A binder for this site on HolC, the chi subunit of DNA polymerase III from Kangiellaceae, had to meet several kinds of chemistry at once. The surface combined a tryptophan on an acidic helix, a nearby phenylalanine, and loops rich in proline. Covering nonpolar rings is generally favorable, but stripping water from the carboxylates beside them is costly unless new partners take its place.

The target sequence: MTQVGFHLLESQSGEEAFLRLIGKCVQSLYKQGRKVYIHAKDEAQAHAVDEWLWTQELDEFVPHNLVGEGPNKPPPVQIGYANSEQKPPENQHDCLINLSGEVQPFFSYFLKCFEIVPNEEKEKEQARERYKFYRGRGYPLDHKKY

The starting minibinder, 79 residues long: MDREALLENVRAYASFNAKNIVEAGEDLDEVIQQFKGMSLIHALMRGFGLDEDEAFALFAKILREEYEKHKIIYALEHN

Folding the sequences together gives this model.
């Protein structure tokens, strides 16, 4: 049964702080040997996350690409977005990082689902609704504040 | 933009792909073409002020270097 974790950004605001938290989560999962699919809200967010991972100094390299790019064998981290023609790589990755603000219908195909919430009131409201959804369905839940 | 971090990440990505190419017995020259137009090429363009052909050539050079390293590793592991 998918394990769901909420990662709440509370000490800082803005896109850079949000991207930094995403990067920390991705790197932590990669260091554990996990394969990660990041589901962005839209194409612009997917590209922002992708560029962040190419250009930031990380403790350990995180091989990644956008879904649909590169050779057929996927890297351990791939980034897609809502309403893309590309299907999520559900059978190729074991962790979902959800940036979309909505419960994704495919979340249950993953071993773990990470709900990353930026420090914005509208996003916090949406996160509370997602938390209720998972709790009401009996999924294992935890949270961490940043 | 940290150019050292960008190059380190790009080389590590090239190493990942080089290993896959060697293990699968794929044609390096064919696989290299699959990287054209990728977002990593655009990151190299922006990070180093390169045009697309220059950025692709830089990546291709790095990938060939990693490929040669992995051919040696593979041969040693399967001897």
């Amino acid at each position: 049964m998918t394990q769901v974790g909420f990662h709440l950004l509370e000490s800082q605001s803005g896109e850079e702080a949000f991207l930094r938290l995403i990067g920390k989560c991705v790197q932590s999962l990669y260091k554990q040997g996990r394969k990660v699919y990041i589901h962005a809200k839209d194409e612009a967010q997917a590209h922002a996350v992708d560029e962040w991972l190419w250009t930031q100094e990380l403790d350990e390299f995180v091989p990644h690409n956008l879904v649909g790019e590169g050779p057929n064998k996927p890297p351990p981290v791939q980034i897609g977005y809502a309403n893309s023609e590309q299907k999520p790589p559900e059978n190729q990755h074991d962790c979902l990082i959800n940036l979309s603000g909505e419960v994704q219908p495919f979340f249950s195909y993953f071993l773990k689902c990470f709900e990353i919430v930026p420090n914005e009131e509208k996003e916090k409201e949406q996160a509370r609704e997602r938390y209720k959804f998972y709790r009401g369905r009996g999924y294992p839940l935890d949270h961490k504040k940043y | 933009m940290d150019r050292e971090a960008l190059l380190e990440n790009v080389r590590a990505y090239a190493s990942f792909n080089a290993k896959n190419i060697v293990e699968a017995g794929e044609d390096l020259d064919e696989v290299i073409q699959q990287f054209k137009g990728m977002s990593l090429i655009h990151a190299l363009m922006r990070g180093f002020g390169l045009d697309e052909d220059e950025a692709f050539a830089l990546f291709a050079k790095i990938l060939r270097e990693e490929y040669e390293k992995h051919k040696i590793i593979y041969a040693l592991e399967h001897n």

Every structure and binding outcome described here was predicted by computation, and none was measured. Each step was compared with the parent sequence, meaning the best design up to that point, and mutations were carried forward only when they improved on it. Of the residues named below, those numbered up to 46 belonged to the binder, and those from 47 onward to HolC.

Step 1, Arg46Lys, changed a residue on binder helix 3 that formed a salt bridge with Glu51 of HolC. The variant kept its predicted affinity. Lysine made the same bridge, so either cation apparently served.

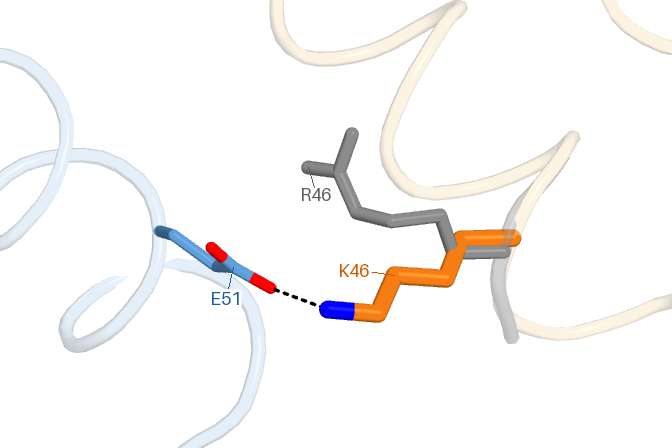
Arg46Lys beside target Glu51, with the old side chain in gray, the new one in orange and the target in blue. Only one of the repeated predictions is pictured each time, with dashes for its possible hydrogen bonds; the text counts only contacts that most of the models share.

Step 2, Leu6Lys/Ala12Met, altered helix 1, where Leu6 lay against target Trp54 and Ala12 against Phe61. Binding was computed to be weaker. Met12 still reached Phe61, but Lys6 found no stable partner, and Asn9 lost its hydrogen bond to the Gln56 backbone. Removing a hydrophobic neighbor of Trp54 was a plausible cause, although the two mutations were not separated.

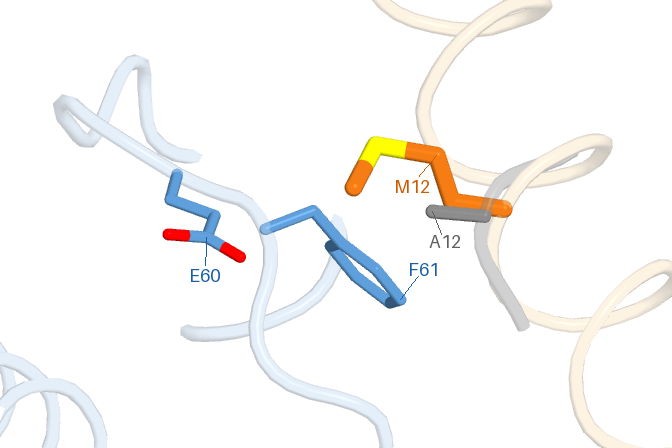
Ala12Met with target Glu60 and Phe61.

Step 3 was Asn9Met/Tyr13Ile/Ser39Tyr. Asn9 had hydrogen-bonded to the target backbone at Trp54 and Gln56, Tyr13 had covered Trp54, Phe61 and Pro63, and Ser39 on helix 3 had hydrogen-bonded to Asp50 and Glu69. The variant was predicted to perform far worse than the parent sequence. It could not be placed reliably on HolC, so no particular contact could be blamed.

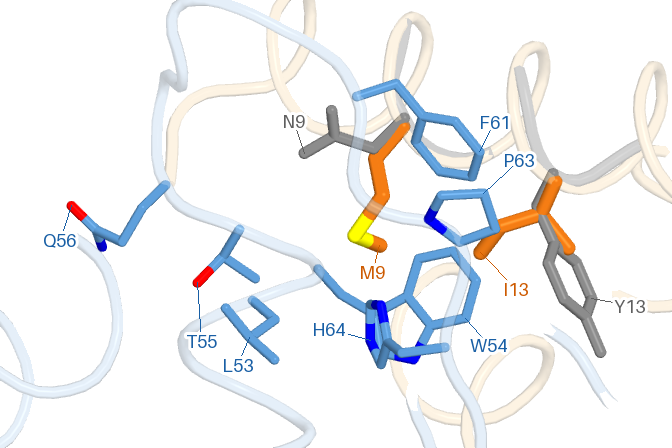
Tyr13Ile and Asn9Met laid onto the parent's pose, near target Trp54, Gln56, Phe61 and Pro63.

Step 4, Leu6Ala, shortened the leucine resting on target Trp54. This impaired modelled binding. Alanine only grazed the indole ring, and Val10 lost contact with it too, suggesting that position 6 needed a nonpolar side chain of some length.

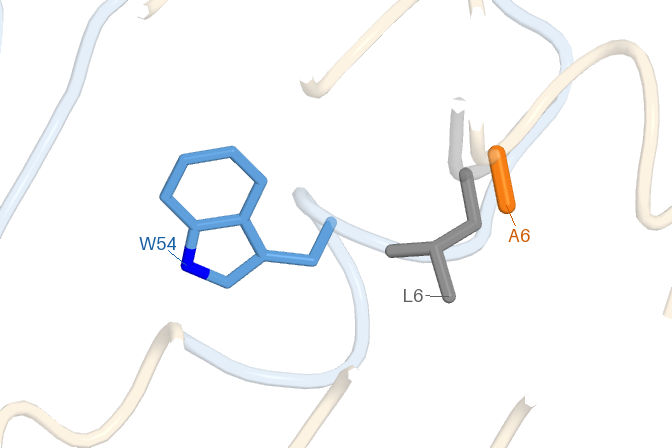
Leu6Ala with target Trp54.

Step 5, Tyr13Arg/Asn20Met/Leu40Pro, replaced the tyrosine over the target's aromatic patch, an asparagine hydrogen-bonded to Lys73, and a helix 3 leucine touching Trp54. Predicted affinity stayed about level. Arg13 kept the tyrosine's partners, reached Pro75 and hydrogen-bonded to the His64 backbone, while Met20 lay against Lys73 and Pro40 against Trp54. Arginine's long chain and flat guanidinium group may have stood in for the ring.

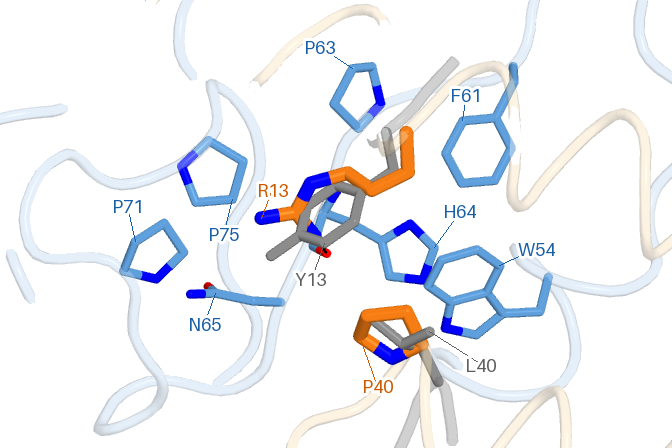
Tyr13Arg and Leu40Pro with target Trp54, Phe61, Pro63, His64 and Pro75.

Step 6, Asp2Pro/Arg46His, removed an acid near the binder's N terminus that sat close to target Glu57, along with the arginine paired with Glu51. Computed binding was essentially unaltered. Pro2 brushed Thr55, Met1 left it, and His46 had no lasting partner. Relief of repulsion may have offset the lost salt bridge, or neither may have mattered much.

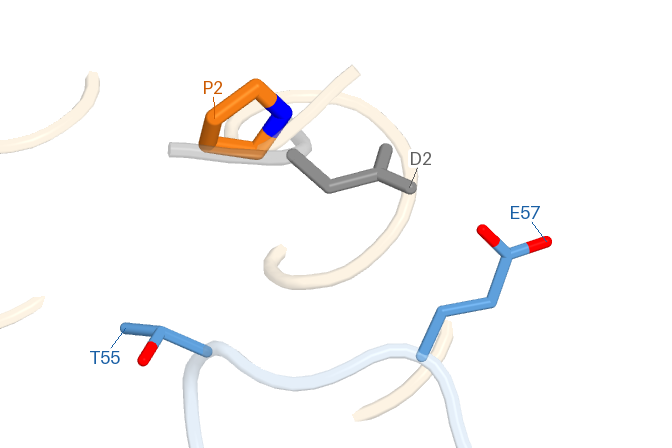
Asp2Pro with target Thr55 and Glu57.

Step 7, Ala12Trp/Ser39Asp, changed the alanine on target Phe61 and the serine bonded to Asp50 and Glu69. The variant performed worse than the parent sequence in the prediction. Trp12 stayed on Phe61, whereas Asp39 traded the serine's hydrogen bonds for one to His47 and lay close to Asp50 and Glu51. Repulsion among these carboxylates probably contributed, though Leu6 also left Trp54 and the bulky Trp12 could have played a part.

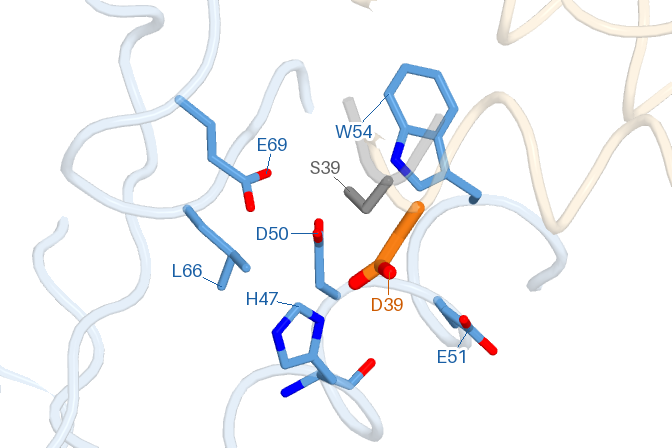
Ser39Asp with target His47, Asp50, Glu51 and Glu69.

Step 8, Ser39Leu, changed that same serine alone. It had no appreciable effect on predicted binding. Leucine kept the main-chain hydrogen bond to target Glu69 and nestled against His47, Asp50 and Leu66. The new packing seemed to compensate for the missing hydroxyl.

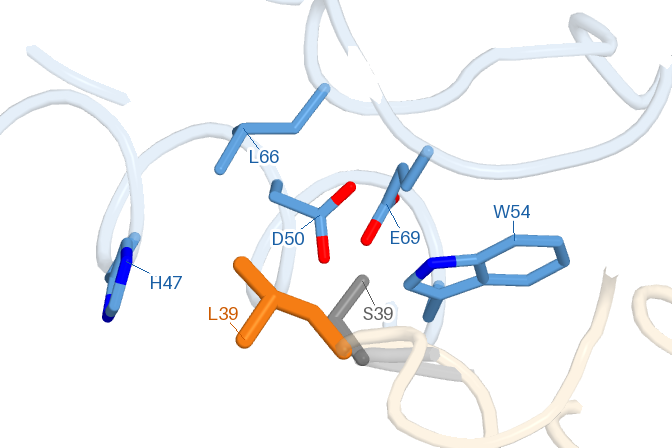
Ser39Leu with target His47, Asp50, Leu66 and Glu69.

Step 9, Ala12Leu/Phe35Trp, enlarged the residue facing target Phe61 and the helix 2 ring lying on Pro71. The variant retained its expected affinity. Both new side chains kept those partners, while Tyr13 gained a hydrogen bond to Asn65 and Val31 slipped off Pro71. Extra bulk apparently offered no net advantage.

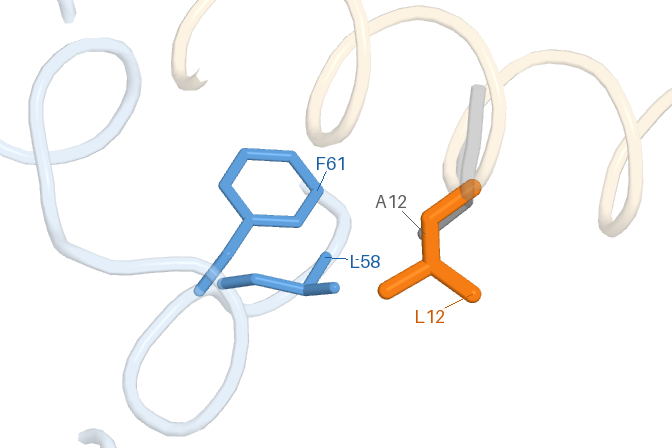
Ala12Leu with target Leu58 and Phe61.

Step 10, Met38Lys, changed a binder loop residue that lay across target Glu69 and Gly70. The calculation gave weaker binding. Lys38 touched Glu69 without forming a salt bridge and no longer reached Gly70. A nearby acid thus did not guarantee an ion pair, and methionine's uncharged surface probably fitted this loop better.

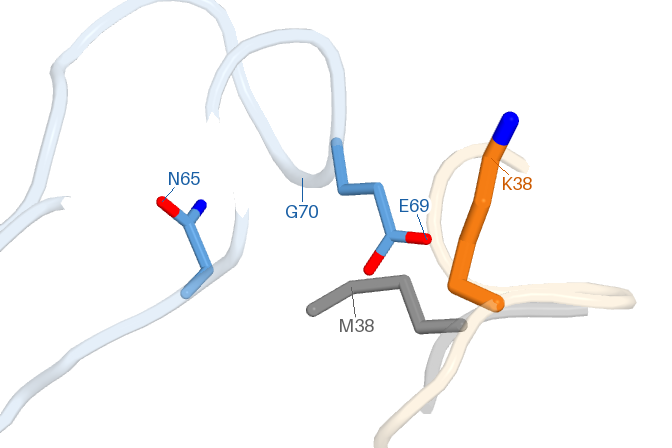
Met38Lys with target Asn65, Glu69 and Gly70.

Step 11, Val31Leu, lengthened a helix 2 side chain touching target Pro71. Predicted performance was on par with the parent sequence. Leu31 made no consistent contact with HolC, implying that the valine's contact was dispensable.

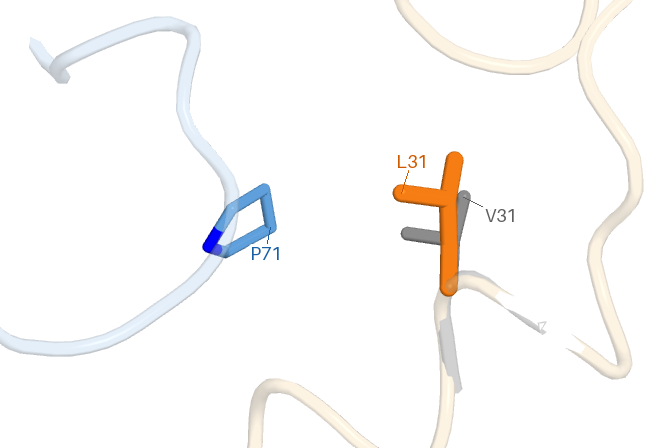
Val31Leu with target Pro71.

Step 12, Asp2Asn/Phe16Tyr, neutralized the acid near target Glu57 and added a hydroxyl to the helix 1 ring lying on Pro63, Pro75 and Pro76. Together they improved predicted binding, and this variant became the parent sequence. Tyr16 touched the same prolines, and Asn2 only skimmed Thr55 and Glu57. Reduced repulsion was a reasonable explanation, but neither mutation was tested alone, and removing Asp2 alongside Arg46 in step 6 had brought no gain.

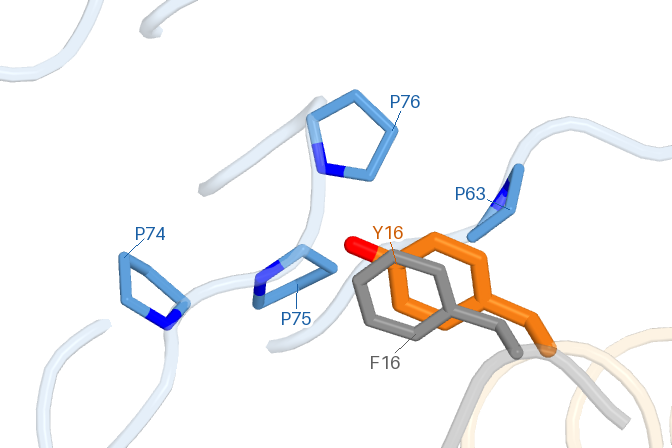
Phe16Tyr with target Pro63, Pro74, Pro75 and Pro76.

Step 13 was Asn9Tyr/Ser39Lys. In the new parent, Asn9 hydrogen-bonded to the target backbone at Leu53, Trp54 and Gln56, and Ser39 still engaged Asp50 and Glu69. The variant lost a great deal of predicted affinity. Tyr9 bonded to the Leu58 backbone instead, and Lys39 formed a salt bridge with Asp50 but gave up Glu69. Ala5, Leu6 and Val10 all lost their target contacts, as if the large ring had levered helix 1 away, although the lysine may have shared the blame.

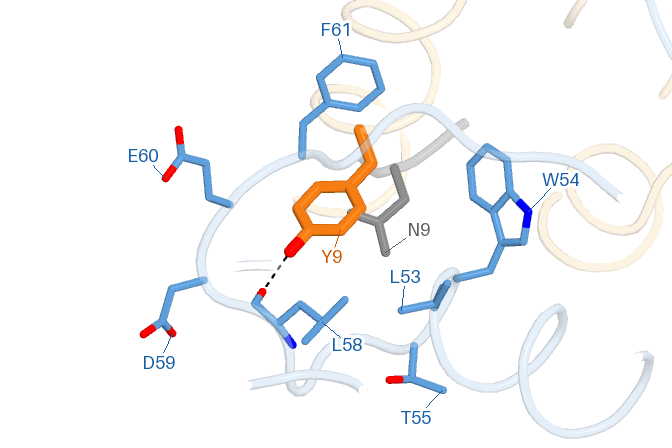
Asn9Tyr with target Leu53, Trp54, Leu58 and Phe61.

Step 14, Phe35Asp, exchanged the ring on target Pro71 for a short acid. Computed binding was far weaker. Asp35 scarcely reached Gly70 and Pro71, and Val31 also lost the proline. Aromatic faces stack well on proline rings, which would explain why tryptophan had been tolerated here and aspartate was not.

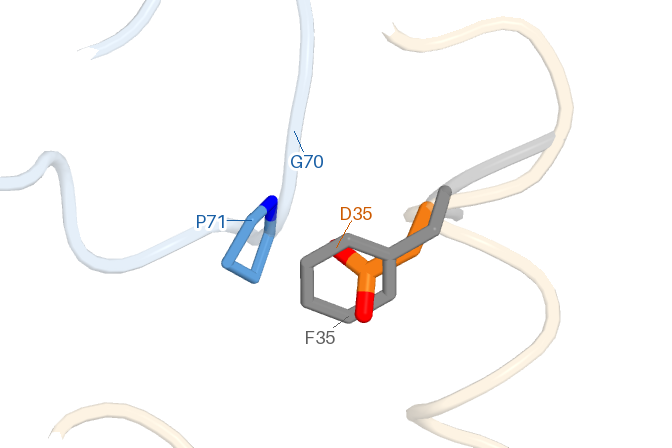
Phe35Asp with target Gly70 and Pro71.

Step 15, Asn9Ser/Tyr13Glu/Met38Gln, changed the asparagine bonded to the target backbone, the tyrosine on the aromatic patch and the methionine on Glu69 and Gly70. The modelled variant fared far worse than the parent sequence. Ser9 kept only the backbone bond to Trp54, and Leu6 lost that residue. Glu13 and Gln38 retained their neighbors and added hydrogen bonds to the backbone of His64 and Gly70, respectively. These presumably could not repay weaker anchoring at position 9 or the cost of a carboxylate among nonpolar rings.

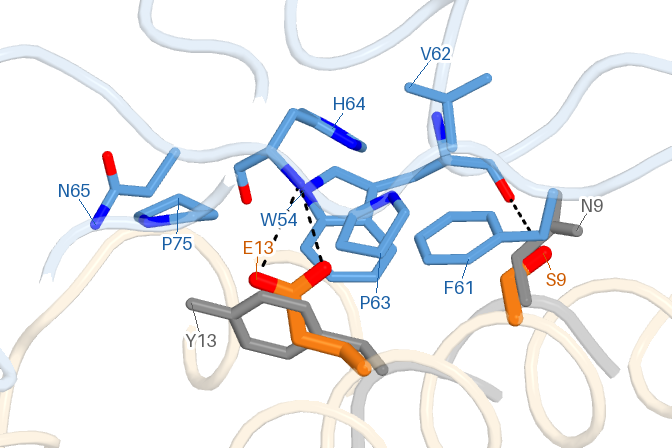
Tyr13Glu and Asn9Ser with target Trp54, Phe61, Pro63 and His64.

Step 16, Val10Ala/Ala12Lys/Tyr16Phe, changed helix 1 residues that touched target Trp54, Phe61 and the proline cluster, respectively. The combination improved predicted binding and became the parent sequence, retaining Asn2 and restoring the original Phe16. Ala10 made no regular contact, Lys12 lay on Phe61, Phe16 kept the prolines, and Ser39 gained a hydrogen bond to Trp54. Lysine may have offered its methylene groups to the ring while bringing positive charge to an acidic surface, but the contacts did not clearly explain the gain.

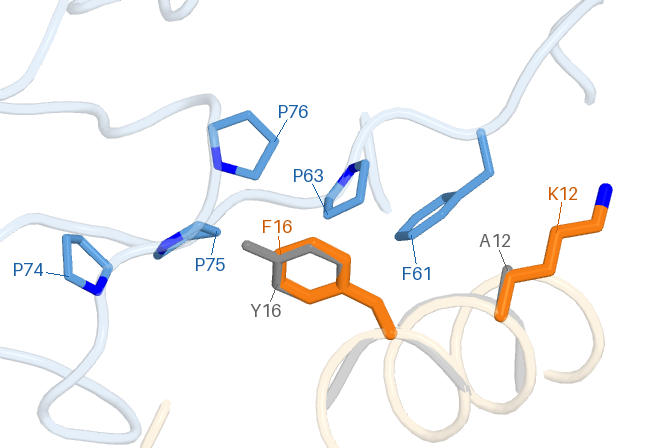
Tyr16Phe and Ala12Lys with target Phe61, Pro63, Pro75 and Pro76.

Step 17, Ala43Leu, enlarged a helix 3 residue that had no persistent contact with HolC. The variant gained predicted affinity and became the parent sequence. Leu43 reached target Glu51 and Trp54, Met38 regained Gly70, and Ser39 exchanged its hydrogen bond to Trp54 for one to Glu69. This single mutation most likely filled vacant space beside the indole.

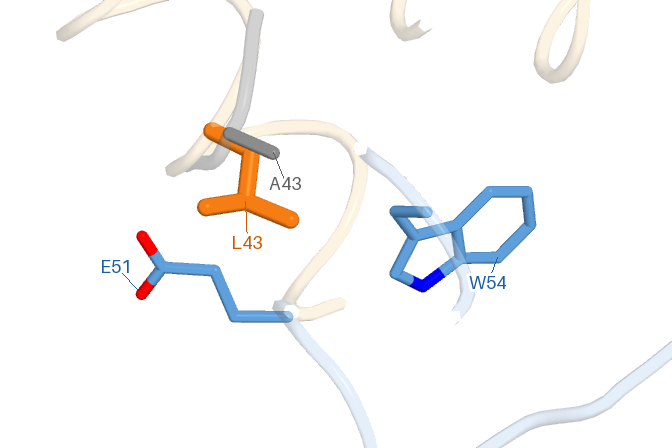
Ala43Leu with target Glu51 and Trp54.

Step 18, Leu40Val, shortened another helix 3 neighbor of target Trp54. Binding was computed to be about the same. Val40 still touched the tryptophan and Ser39 hydrogen-bonded to it, although Leu6 drew away. A smaller nonpolar residue seemed sufficient, with the other shifts perhaps cancelling.

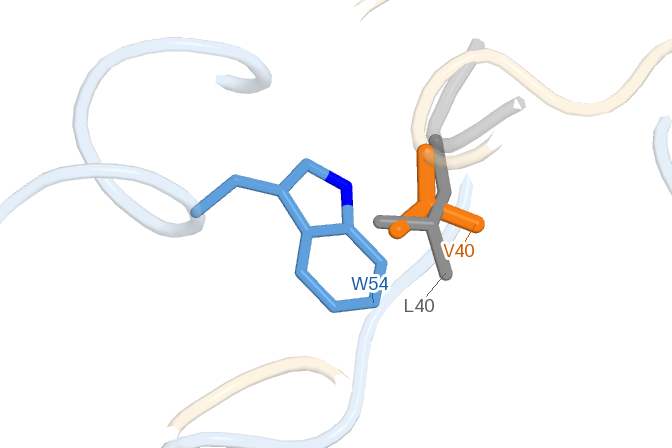
Leu40Val with target Trp54.

Step 19, Tyr13Phe/Asn17Asp/Arg46Lys, changed the tyrosine on target Trp54, Phe61 and Pro63, an asparagine at the fringe of Pro71, and the arginine paired with Glu51. The variant was predicted to perform on par with the parent sequence. All three replacements preserved those contacts, suggesting that the tyrosine hydroxyl contributed little.

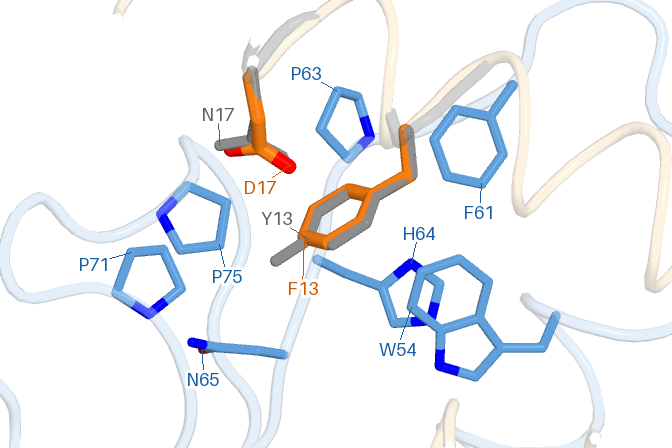
Tyr13Phe and Asn17Asp with target Trp54, Phe61, Pro63 and Pro71.

The best design overall came from step 17 and differed from the start by Asp2Asn/Val10Ala/Ala12Lys/Ala43Leu. Its predicted binding was far better than that of the starting design, and its interface was modelled with confidence.

Its sequence: MNREALLENARKYASFNAKNIVEAGEDLDEVIQQFKGMSLIHLLMRGFGLDEDEAFALFAKILREEYEKHKIIYALEHN

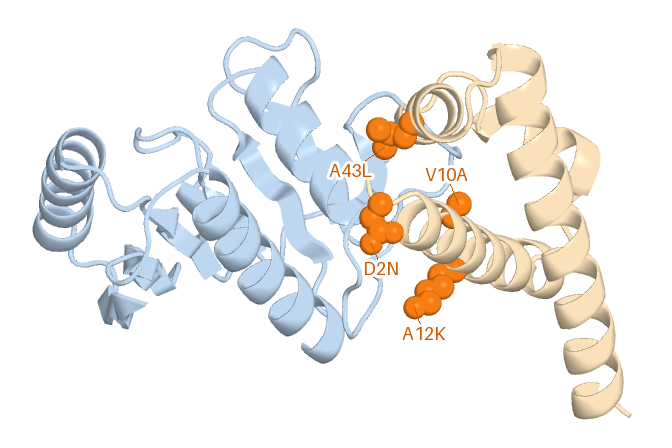
The final complex, with HolC in pale blue, the binder in pale orange and the side chains that differ from the start as orange spheres.

The predictions favored a binder that surrounded target Trp54 with nonpolar side chains: leucine at positions 6 and 43, with more latitude at 40 and no need for a contact from 10. They also favored an aromatic ring at 35 against Pro71, and methionine over lysine at 38. Asparagine at 9 appeared to anchor helix 1 to the target backbone, since every variant lacking it fell far behind, though each carried other mutations too. Position 13 accepted tyrosine, phenylalanine or arginine across Trp54, Phe61 and Pro63, and either ring tried at 16 suited the prolines.

Near the target's acids, the favored combination was a neutral residue at 2, lysine at 12, arginine or lysine at 46, and serine or leucine at 39. The changes to avoid were a short or charged side chain at 6, an acid at 35 and lysine at 38, along with, on the weaker evidence of combined mutations, any of the replacements tried at 9, an acid at 13, or a charge at 39.